The starting design is an antibody Fv that sits across a helix and a neighbouring strand of its target, a DUF4177 domain-containing protein from Rhodobacterales. All structures here are computer models, and every binding outcome is a prediction drawn from them rather than a measurement.

Target sequence: MKKFEHEVLDFDLTKKDQHAAMAKALTEWGAAGFEVVSVVPHGQLGGRVTIFLKHELPDDTKSEAA

Starting design: VH: EVKLVESGGGLVAPGGSLKLSCAASGFTSDFGENSWVRQTPEKRLEWVAYIEQYTNDIYYPDTVKGRFTISRDNAKNTLYLQMSSLKSEDTAIYYCIRQVPREKYWGQGTTLTVSS VL: DVLMTQTPLSLPVSLGDQASISCRSSQTLLDQYGTNYLEWYLQKPGQSPKLLIYRASIRASGVPDRFSGSGSGTDFTLKISRVEAEDLGVYYCFQDFTDNRTFGGGTKLEIK

Backbone model:
Amino acid sequence: MKKFEHEVLDFDLTKKDQHAAMAKALTEWGAAGFEVVSVVPHGQLGGRVTIFLKHELPDDTKSEAA
Amino acid sequence: EVKLVESGGGLVAPGGSLKLSCAASGFTSDFGENSWVRQTPEKRLEWVAYIEQYTNDIYYPDTVKGRFTISRDNAKNTLYLQMSSLKSEDTAIYYCIRQVPREKYWGQGTTLTVSS
Amino acid sequence: DVLMTQTPLSLPVSLGDQASISCRSSQTLLDQYGTNYLEWYLQKPGQSPKLLIYRASIRASGVPDRFSGSGSGTDFTLKISRVEAEDLGVYYCFQDFTDNRTFGGGTKLEIK
């Protein structure tokens, strides 16, 4: 059965440099195997975003060799 | 190989100042949260500073606020802890830490002793 | 500040025993998305601490599956199903739910 861990990122895109911080964070989490599930805009004028990421966890039955 | 190496520890009189350095190598980028944690002679662990990775906001506990300053030089891949007004209770091994997605790396520590 | 209370302070075991270490926080570590901001570390003699478990229950890379974390909110447990010599040392819980991050006082796992 597939299992996932999730990461939730939150950015206030009304603030300076937060678009760049978001892009960098998504790249770095992507390099660690996380993919975007959903992006939810919220806050005043939709300036805040919450980003849900997931990463598939290893099957526990395979970890005995470690 | 990813490595964090602290330096700059030593013996300092109360009221003195000292700057710790943490050299990072083997990382693929400068992304991640950077922090300092200390371990007292009684083996208690206490965080003393961090730079939040998304906002670059800086945080200190009240025990060191106003006396310690964390900073980083991304071009040199080096994290710093400037300490002033040192007290005997600041005696500890100081570890630097970098947290990246799914990994947290600790250095081996550098020892500060504050004694008269 | 969030107080992190570990029990026991010392846990004598024989090799091959099951071990269980408790960590309680003075306030919830569970966020609105169901994530517990609780980590477990092992510090072996002469070494820096190493991450074992994050988010209360997820094993860090390279951590054997005899280590398991459980609990939610304010009560957390680390279990070792069969203690090996490599597991001896001091275990710490840690919370980063609040800006003022705090560690537990430690639990020493040692041979009877």

Residues are numbered sequentially along each chain, not by an antibody scheme. Along the target helix, heavy-chain Ser29 hydrogen-bonds to Glu28, Asp30 forms a salt bridge with Lys24, and Phe31 lies over Lys24, Ala25 and Glu28. Heavy-chain Tyr54 reaches between helix and strand, while Pro101 rests against the target's Glu28 and Trp29. Heavy-chain Arg102 and light-chain Tyr54 and Arg55 meet the acidic stretch of the strand, from Glu5 to Glu7, and light-chain Tyr33 covers the target's Val8 and Phe52. Each variant is made from the running best and compared with it.

Heavy-chain Phe31 to Gly, in CDR-H1, is predicted to be severely damaging. The phenyl ring covers the target's Ala25 and the neighbouring Lys24 and Glu28, whose hydrocarbon stems offer a nonpolar surface despite their charged tips. Glycine has nothing to lay there, and the variant cannot be placed reliably on the target.

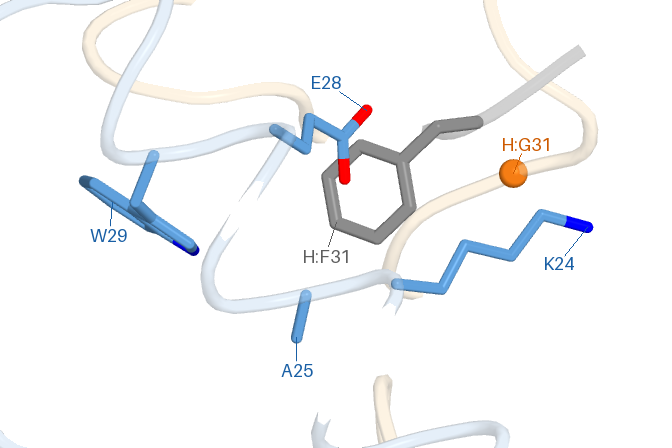
Heavy-chain Phe31 to Gly beside target Lys24, Ala25, Glu28 and Trp29, with the old side chain gray, the new one orange and the target's residues blue. Each close-up shows one of several predicted models, with close polar atoms joined by dashes; only those that persist from model to model count as bonds in the text.

With light-chain Arg55 to Lys, in CDR-L2, predicted affinity rises. Arginine pairs with the target's Glu7 and hydrogen-bonds to the backbone of His6. Lysine keeps these interactions and also lies against Glu5, forming a salt bridge with it. A positive charge shared between the glutamates plausibly suits this acidic strand. The variant becomes the running best.

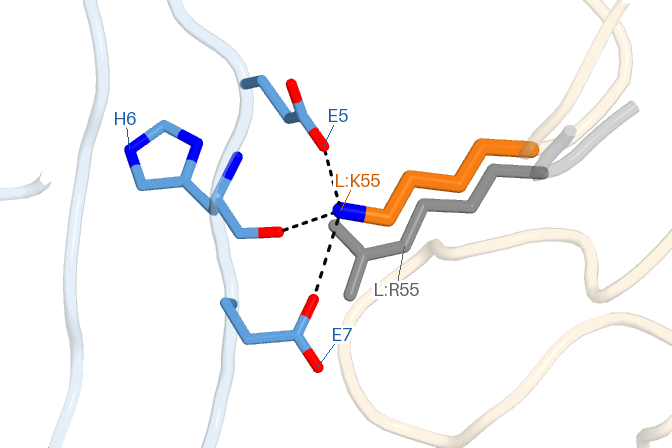
Light-chain Arg55 to Lys, with target Glu5, His6 and Glu7.

Heavy-chain Phe31 to Gly together with Glu103 to Gly is expected to reduce affinity. Position 103, in CDR-H3, has no lasting target contact in either form. Gly31 offers a backbone hydrogen bond to the target's Glu28 in place of the ring's cover. Meanwhile heavy-chain Ser29 loses its bond to that glutamate, and heavy-chain Asp30 ends up near it, where the like charges probably repel.

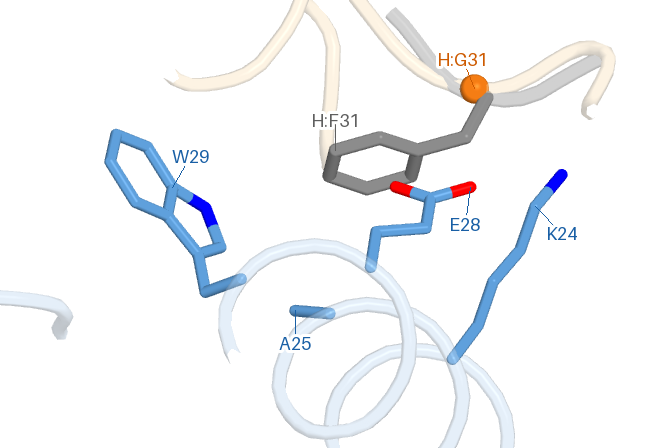
Heavy-chain Phe31 to Gly, with target Lys24, Ala25, Glu28 and Trp29.

Predicted affinity falls with heavy-chain Thr55 to Asn and light-chain Asp96 to Ser. Position 55, in CDR-H2, only grazes the target's Gln18 before and after, and position 96, in CDR-L3, never settles against the target. The contacts do not explain the loss.

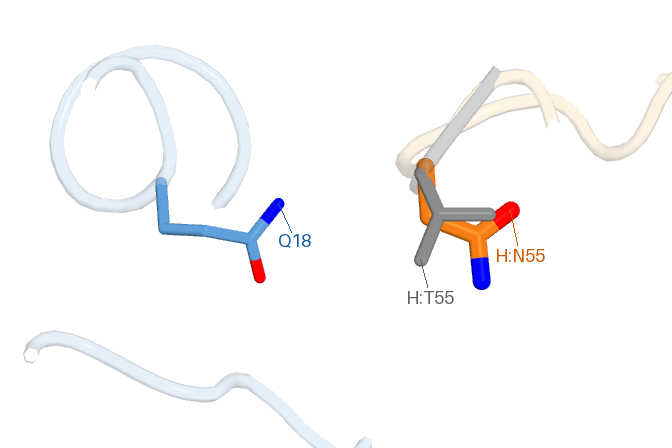
Heavy-chain Thr55 to Asn, with target Gln18.

Combining heavy-chain Phe31 to Met with light-chain Lys55 to Asn is predicted to be highly damaging, and no dependable complex emerges. Methionine trades the flat ring on the target helix for a flexible chain, while asparagine removes the charge that pairs with the target's Glu5 and Glu7. Either could contribute.

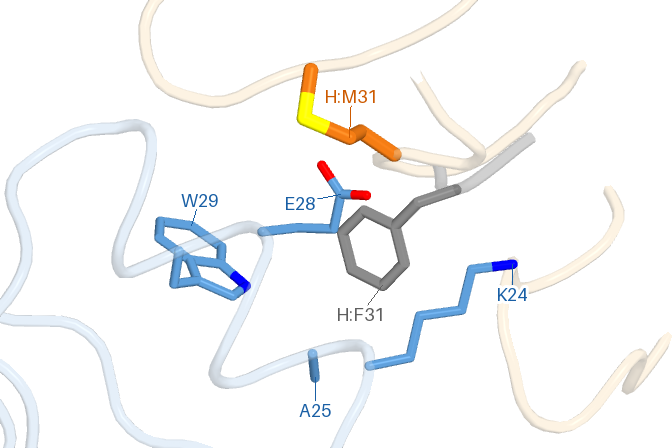
Heavy-chain Phe31 to Met, with the variant laid onto the earlier design's pose beside target Lys24, Ala25, Glu28 and Trp29.

Heavy-chain Ser29 to Gly with Phe31 to Gly is expected to lower affinity. The serine's hydrogen bond to the target's Glu28 disappears, and Gly31 merely brushes Lys24 and Glu28. Heavy-chain Tyr54 picks up a bond to Glu28 but leaves the target's Leu9, which seems poor compensation for a stripped CDR-H1.

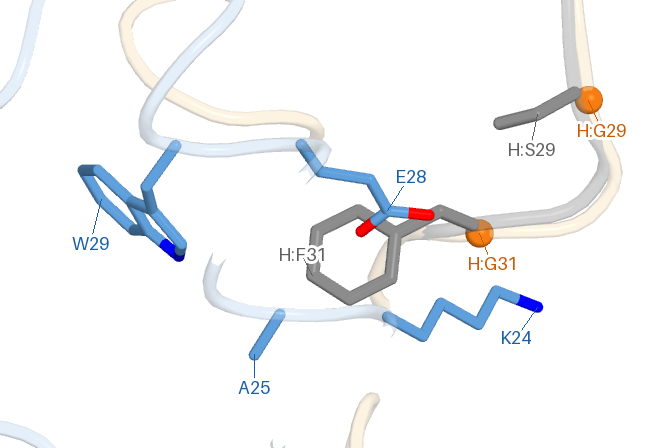
Heavy-chain Phe31 to Gly and Ser29 to Gly, with target Lys24, Ala25, Glu28 and Trp29.

Predicted affinity falls steeply for heavy-chain Phe31 to Ile with heavy-chain Tyr54 to Arg. In the running best this CDR-H2 tyrosine nestles against the target's Leu9, Phe11 and Ala25, hydrogen-bonds to Trp29, and makes a backbone-mediated hydrogen bond with Gln18. Arginine would bring a charge into that largely nonpolar site just as position 31 loses its ring. The modelled placement is too uncertain to show new contacts.

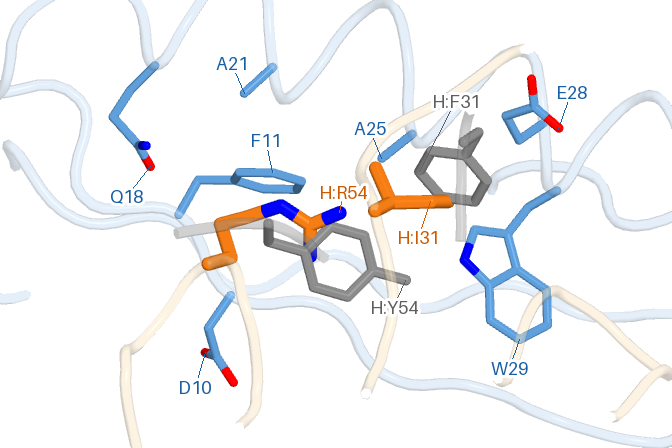
Heavy-chain Tyr54 to Arg and Phe31 to Ile, with target Asp10, Phe11, Gln18, Ala21, Ala25, Glu28 and Trp29.

Heavy-chain Pro101 to Ile with light-chain Lys55 to His is predicted to be advantageous. In CDR-H3, isoleucine keeps proline's contacts with the target's Glu28 and Trp29 and extends to Ala32 and Phe34. The histidine gives up lysine's salt bridges and only skims the target's His6 and Glu7, and light-chain Ile58 leaves Glu5. Heavy-chain Arg102, already paired with Glu5, now takes over the bonds to Glu7 and the His6 backbone, and lies against the target's Trp29 instead of its His55. The gain may reflect fuller nonpolar cover, the arginine's new role, or both. Both replacements are carried forward in the new running best.

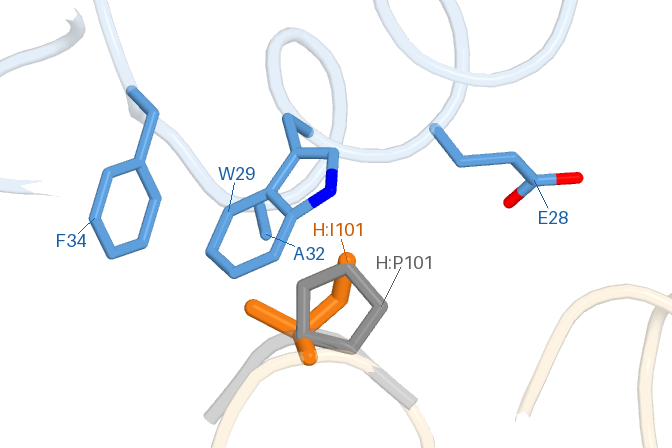
Heavy-chain Pro101 to Ile, with target Glu28, Trp29, Ala32 and Phe34.

Light-chain Arg59 to Gly, in CDR-L2, is predicted to be tolerated, with little change in affinity. Although this arginine pairs with the target's Asp60 in the starting design, it has no stable contact in the running best, and neither does glycine. There is apparently little to lose, and the replacement is not kept.

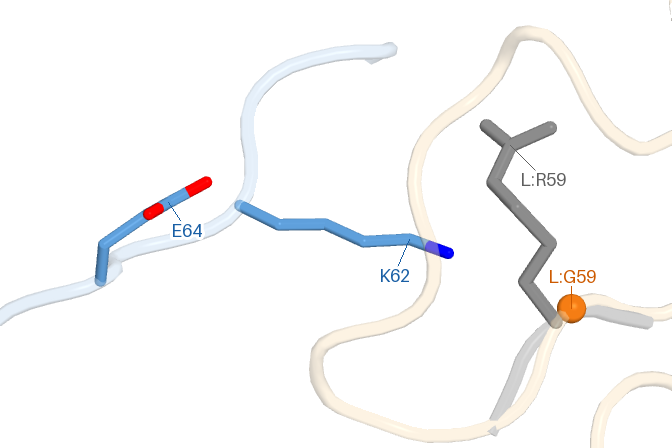
Light-chain Arg59 to Gly, with target Lys62 and Glu64.

Heavy-chain Ile101 to Leu leaves predicted affinity about level. Leucine stays against the target's Glu28 and Trp29 but no longer reaches Ala32 or Phe34, while light-chain Ile58 regains Glu5. Either aliphatic shape seems to serve, so isoleucine's extra reach may not be essential. The running best retains Ile101.

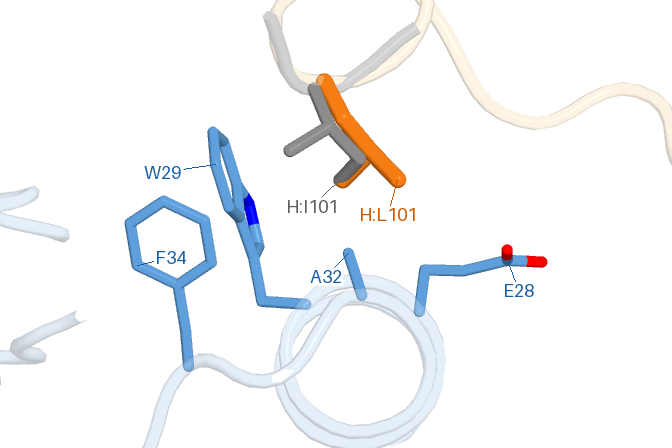
Heavy-chain Ile101 to Leu, with target Glu28, Trp29, Ala32 and Phe34.

Heavy-chain Asp30 to Lys with heavy-chain Tyr54 to Trp is expected to reduce affinity greatly. Lysine cannot pair with the target's Lys24 as aspartate does, and finds no other partner. Tryptophan keeps the target's Phe11 and Ala25 and spreads onto Lys24 and Glu28, but loses Leu9 and the hydrogen bonds to Gln18 and Trp29. The larger ring may crowd the site, since heavy-chain Phe31 also comes off Ala25. Heavy-chain Ile101 loses the target's Phe34, and a restored salt bridge from light-chain Arg59 to target Asp60 does not rescue the variant.

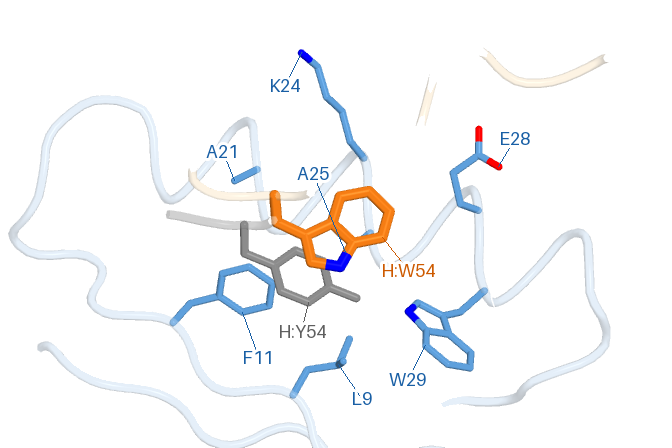
Heavy-chain Tyr54 to Trp, with target Leu9, Phe11, Ala21, Lys24, Ala25, Glu28 and Trp29.

On its own, heavy-chain Asp30 to Ile is predicted to be damaging. The salt bridge to the target's Lys24 goes, and isoleucine makes no lasting contact in return. With nothing else replaced, this suggests that the charge pair is useful.

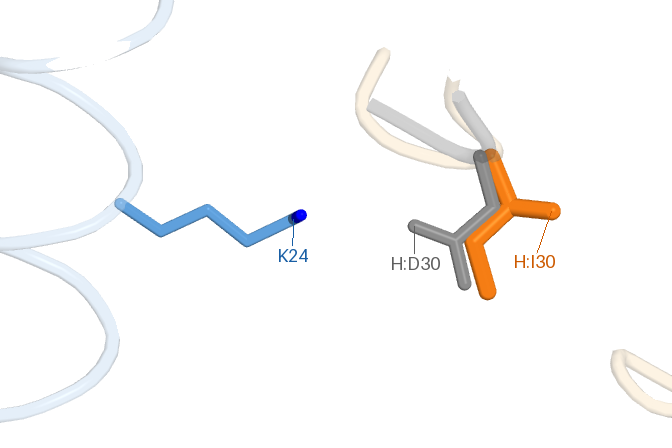
Heavy-chain Asp30 to Ile, with target Lys24.

Predicted affinity falls sharply with heavy-chain Ser29 to Ala and light-chain Tyr54 to Thr. Alanine lacks the hydroxyl that bonds to the target's Glu28 and hardly meets it. The tyrosine, a framework residue, both rests against and hydrogen-bonds to the target's Glu5, whereas the shorter threonine keeps no contact. The binder shifts: heavy-chain Phe31 leaves Ala25 and Glu28, heavy-chain Ile101 leaves Ala32, and light-chain Ile58 meets Glu5. Losing anchors on both helix and strand may let the interface slip.

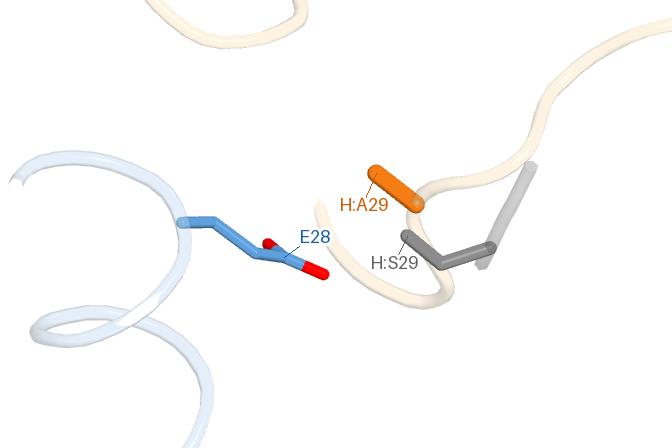
Heavy-chain Ser29 to Ala beside target Glu28, with the old binder laid onto the new pose.

Heavy-chain Phe31 to Leu is expected to weaken binding. Leucine still lies against the target's Lys24 and Glu28 but misses Ala25. Being nonpolar appears insufficient here, and the breadth of the ring probably matters.

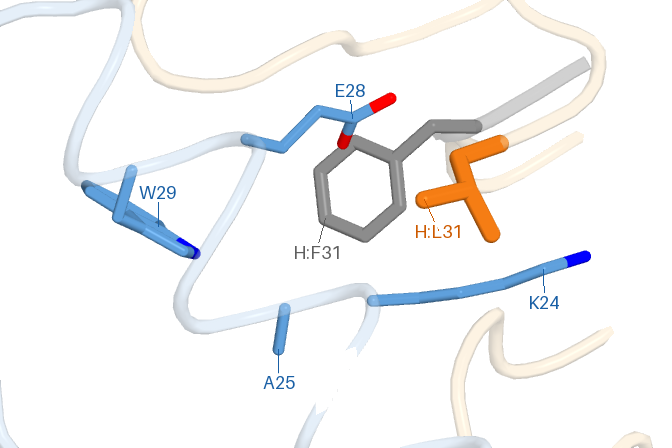
Heavy-chain Phe31 to Leu, with target Lys24, Ala25, Glu28 and Trp29.

The variant with heavy-chain Tyr54 to Trp and Arg102 to His is predicted to be very damaging. Of the tyrosine's target partners, tryptophan holds only Phe11 and Ala25. Histidine stays against the target's Trp29 and Phe34 and hydrogen-bonds to Glu7, but lacks arginine's salt bridges to Glu5 and Glu7 and its bond to the His6 backbone. Light-chain Ile58 and Arg59 regain the target's Glu5 and Asp60, respectively, which seems not to offset the losses at the centre.

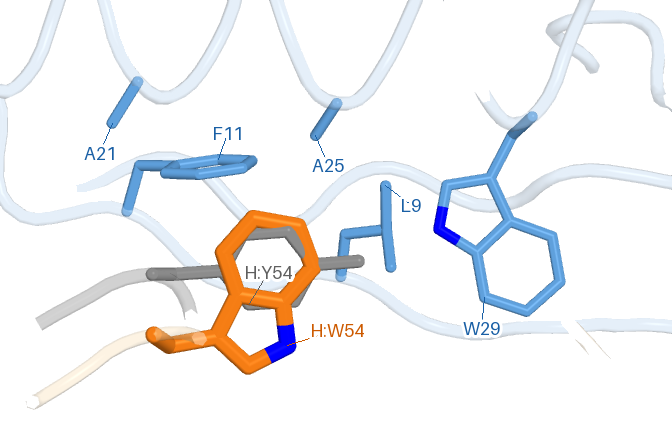
Heavy-chain Tyr54 to Trp, with target Leu9, Phe11, Ala21, Ala25 and Trp29.

For heavy-chain Ser29 to Asn, predicted affinity falls. Asparagine can donate hydrogen bonds, yet it does not keep serine's bond to the target's Glu28, perhaps because its length and geometry differ. Light-chain Arg59 again pairs with the target's Asp60, without making up the difference.

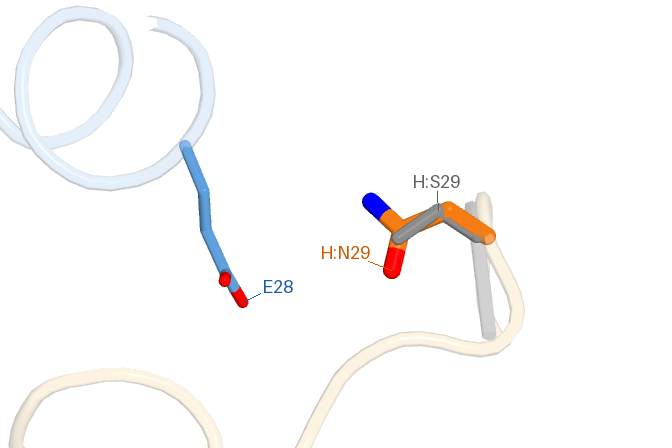
Heavy-chain Ser29 to Asn, with target Glu28.

Heavy-chain Tyr54 to Gln with Arg102 to Asp is expected to cut affinity drastically, and the model finds no trustworthy arrangement. Glutamine removes the ring from the target's Leu9, Phe11 and Ala25. Aspartate would put a negative charge where arginine pairs with the target's Glu5 and Glu7. Both are plausible causes, and this variant cannot separate them.

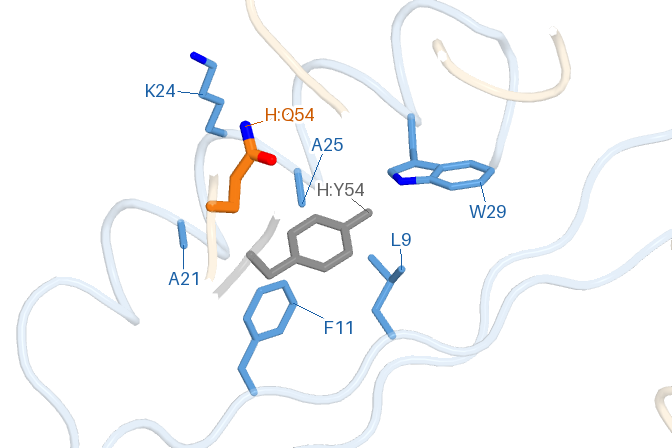
Heavy-chain Tyr54 to Gln, with the variant laid onto the earlier design's pose beside target Leu9, Phe11, Ala21, Lys24, Ala25 and Trp29.

Heavy-chain Ser29 to Arg is predicted to be damaging. Despite its opposite charge, arginine only leans on the target's Glu28, with no salt bridge to replace serine's hydrogen bond. Heavy-chain Phe31 loses the target's Ala25 and heavy-chain Tyr54 loses Leu9, although light-chain Arg59 regains Asp60. The long side chain may disturb the close fit of its neighbours.

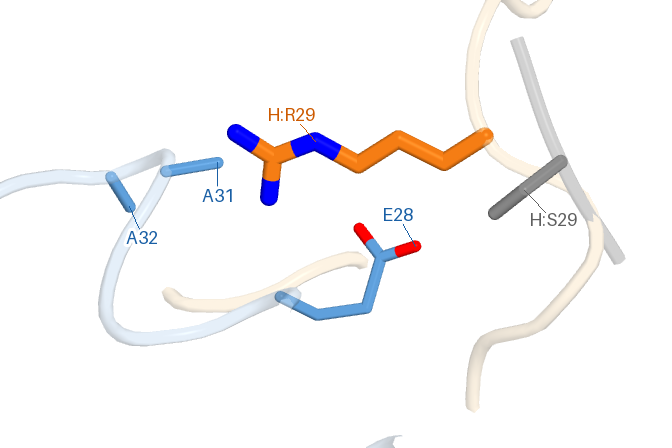
Heavy-chain Ser29 to Arg, with target Glu28, Ala31 and Ala32.

The best design overall carries heavy-chain Pro101 to Ile and light-chain Arg55 to His, the latter reached by way of lysine. Its predicted affinity is far above that of the starting design, and its interface is modelled with confidence.

Final design: VH: EVKLVESGGGLVAPGGSLKLSCAASGFTSDFGENSWVRQTPEKRLEWVAYIEQYTNDIYYPDTVKGRFTISRDNAKNTLYLQMSSLKSEDTAIYYCIRQVIREKYWGQGTTLTVSS VL: DVLMTQTPLSLPVSLGDQASISCRSSQTLLDQYGTNYLEWYLQKPGQSPKLLIYHASIRASGVPDRFSGSGSGTDFTLKISRVEAEDLGVYYCFQDFTDNRTFGGGTKLEIK

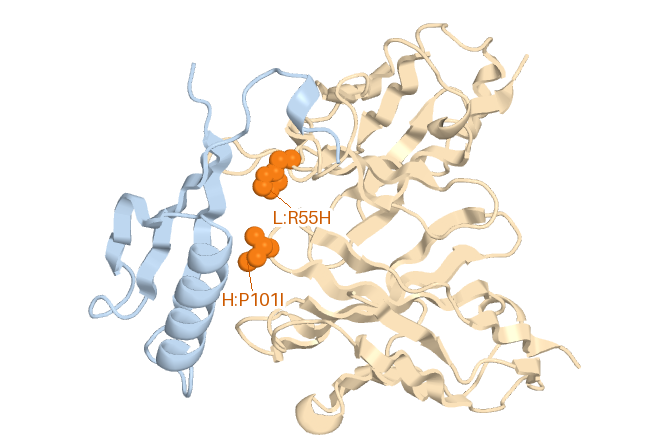
The whole final complex, with the target pale blue, the binder pale orange and the side chains that differ from the start as orange spheres.

Against this target's helix, the predictions favor a small hydroxyl at heavy-chain 29 for Glu28, an acid at heavy-chain 30 for Lys24, and a phenyl ring at heavy-chain 31 that reaches Ala25. Heavy-chain 101 takes isoleucine or leucine against the target's Glu28 and Trp29. Between helix and strand they favor tyrosine at heavy-chain 54, which combines nonpolar cover with hydrogen bonding, although it is only ever replaced alongside another residue.

The target's Glu5 and Glu7 appear to want a well-placed positive charge. Heavy-chain Arg102 supplies it in the final design, where light-chain 55 no longer forms salt bridges. Light-chain Tyr54 adds its hold on Glu5, and light-chain Tyr33, never varied, covers Val8 and Phe52. Light-chain Arg59 looks dispensable. The predictions argue against shrinking heavy-chain Phe31, enlarging heavy-chain Ser29 or removing the charge of heavy-chain Asp30. On the less certain evidence of paired replacements, they also argue against giving up the tyrosine at position 54 of either chain, or the positive charge at heavy-chain 102.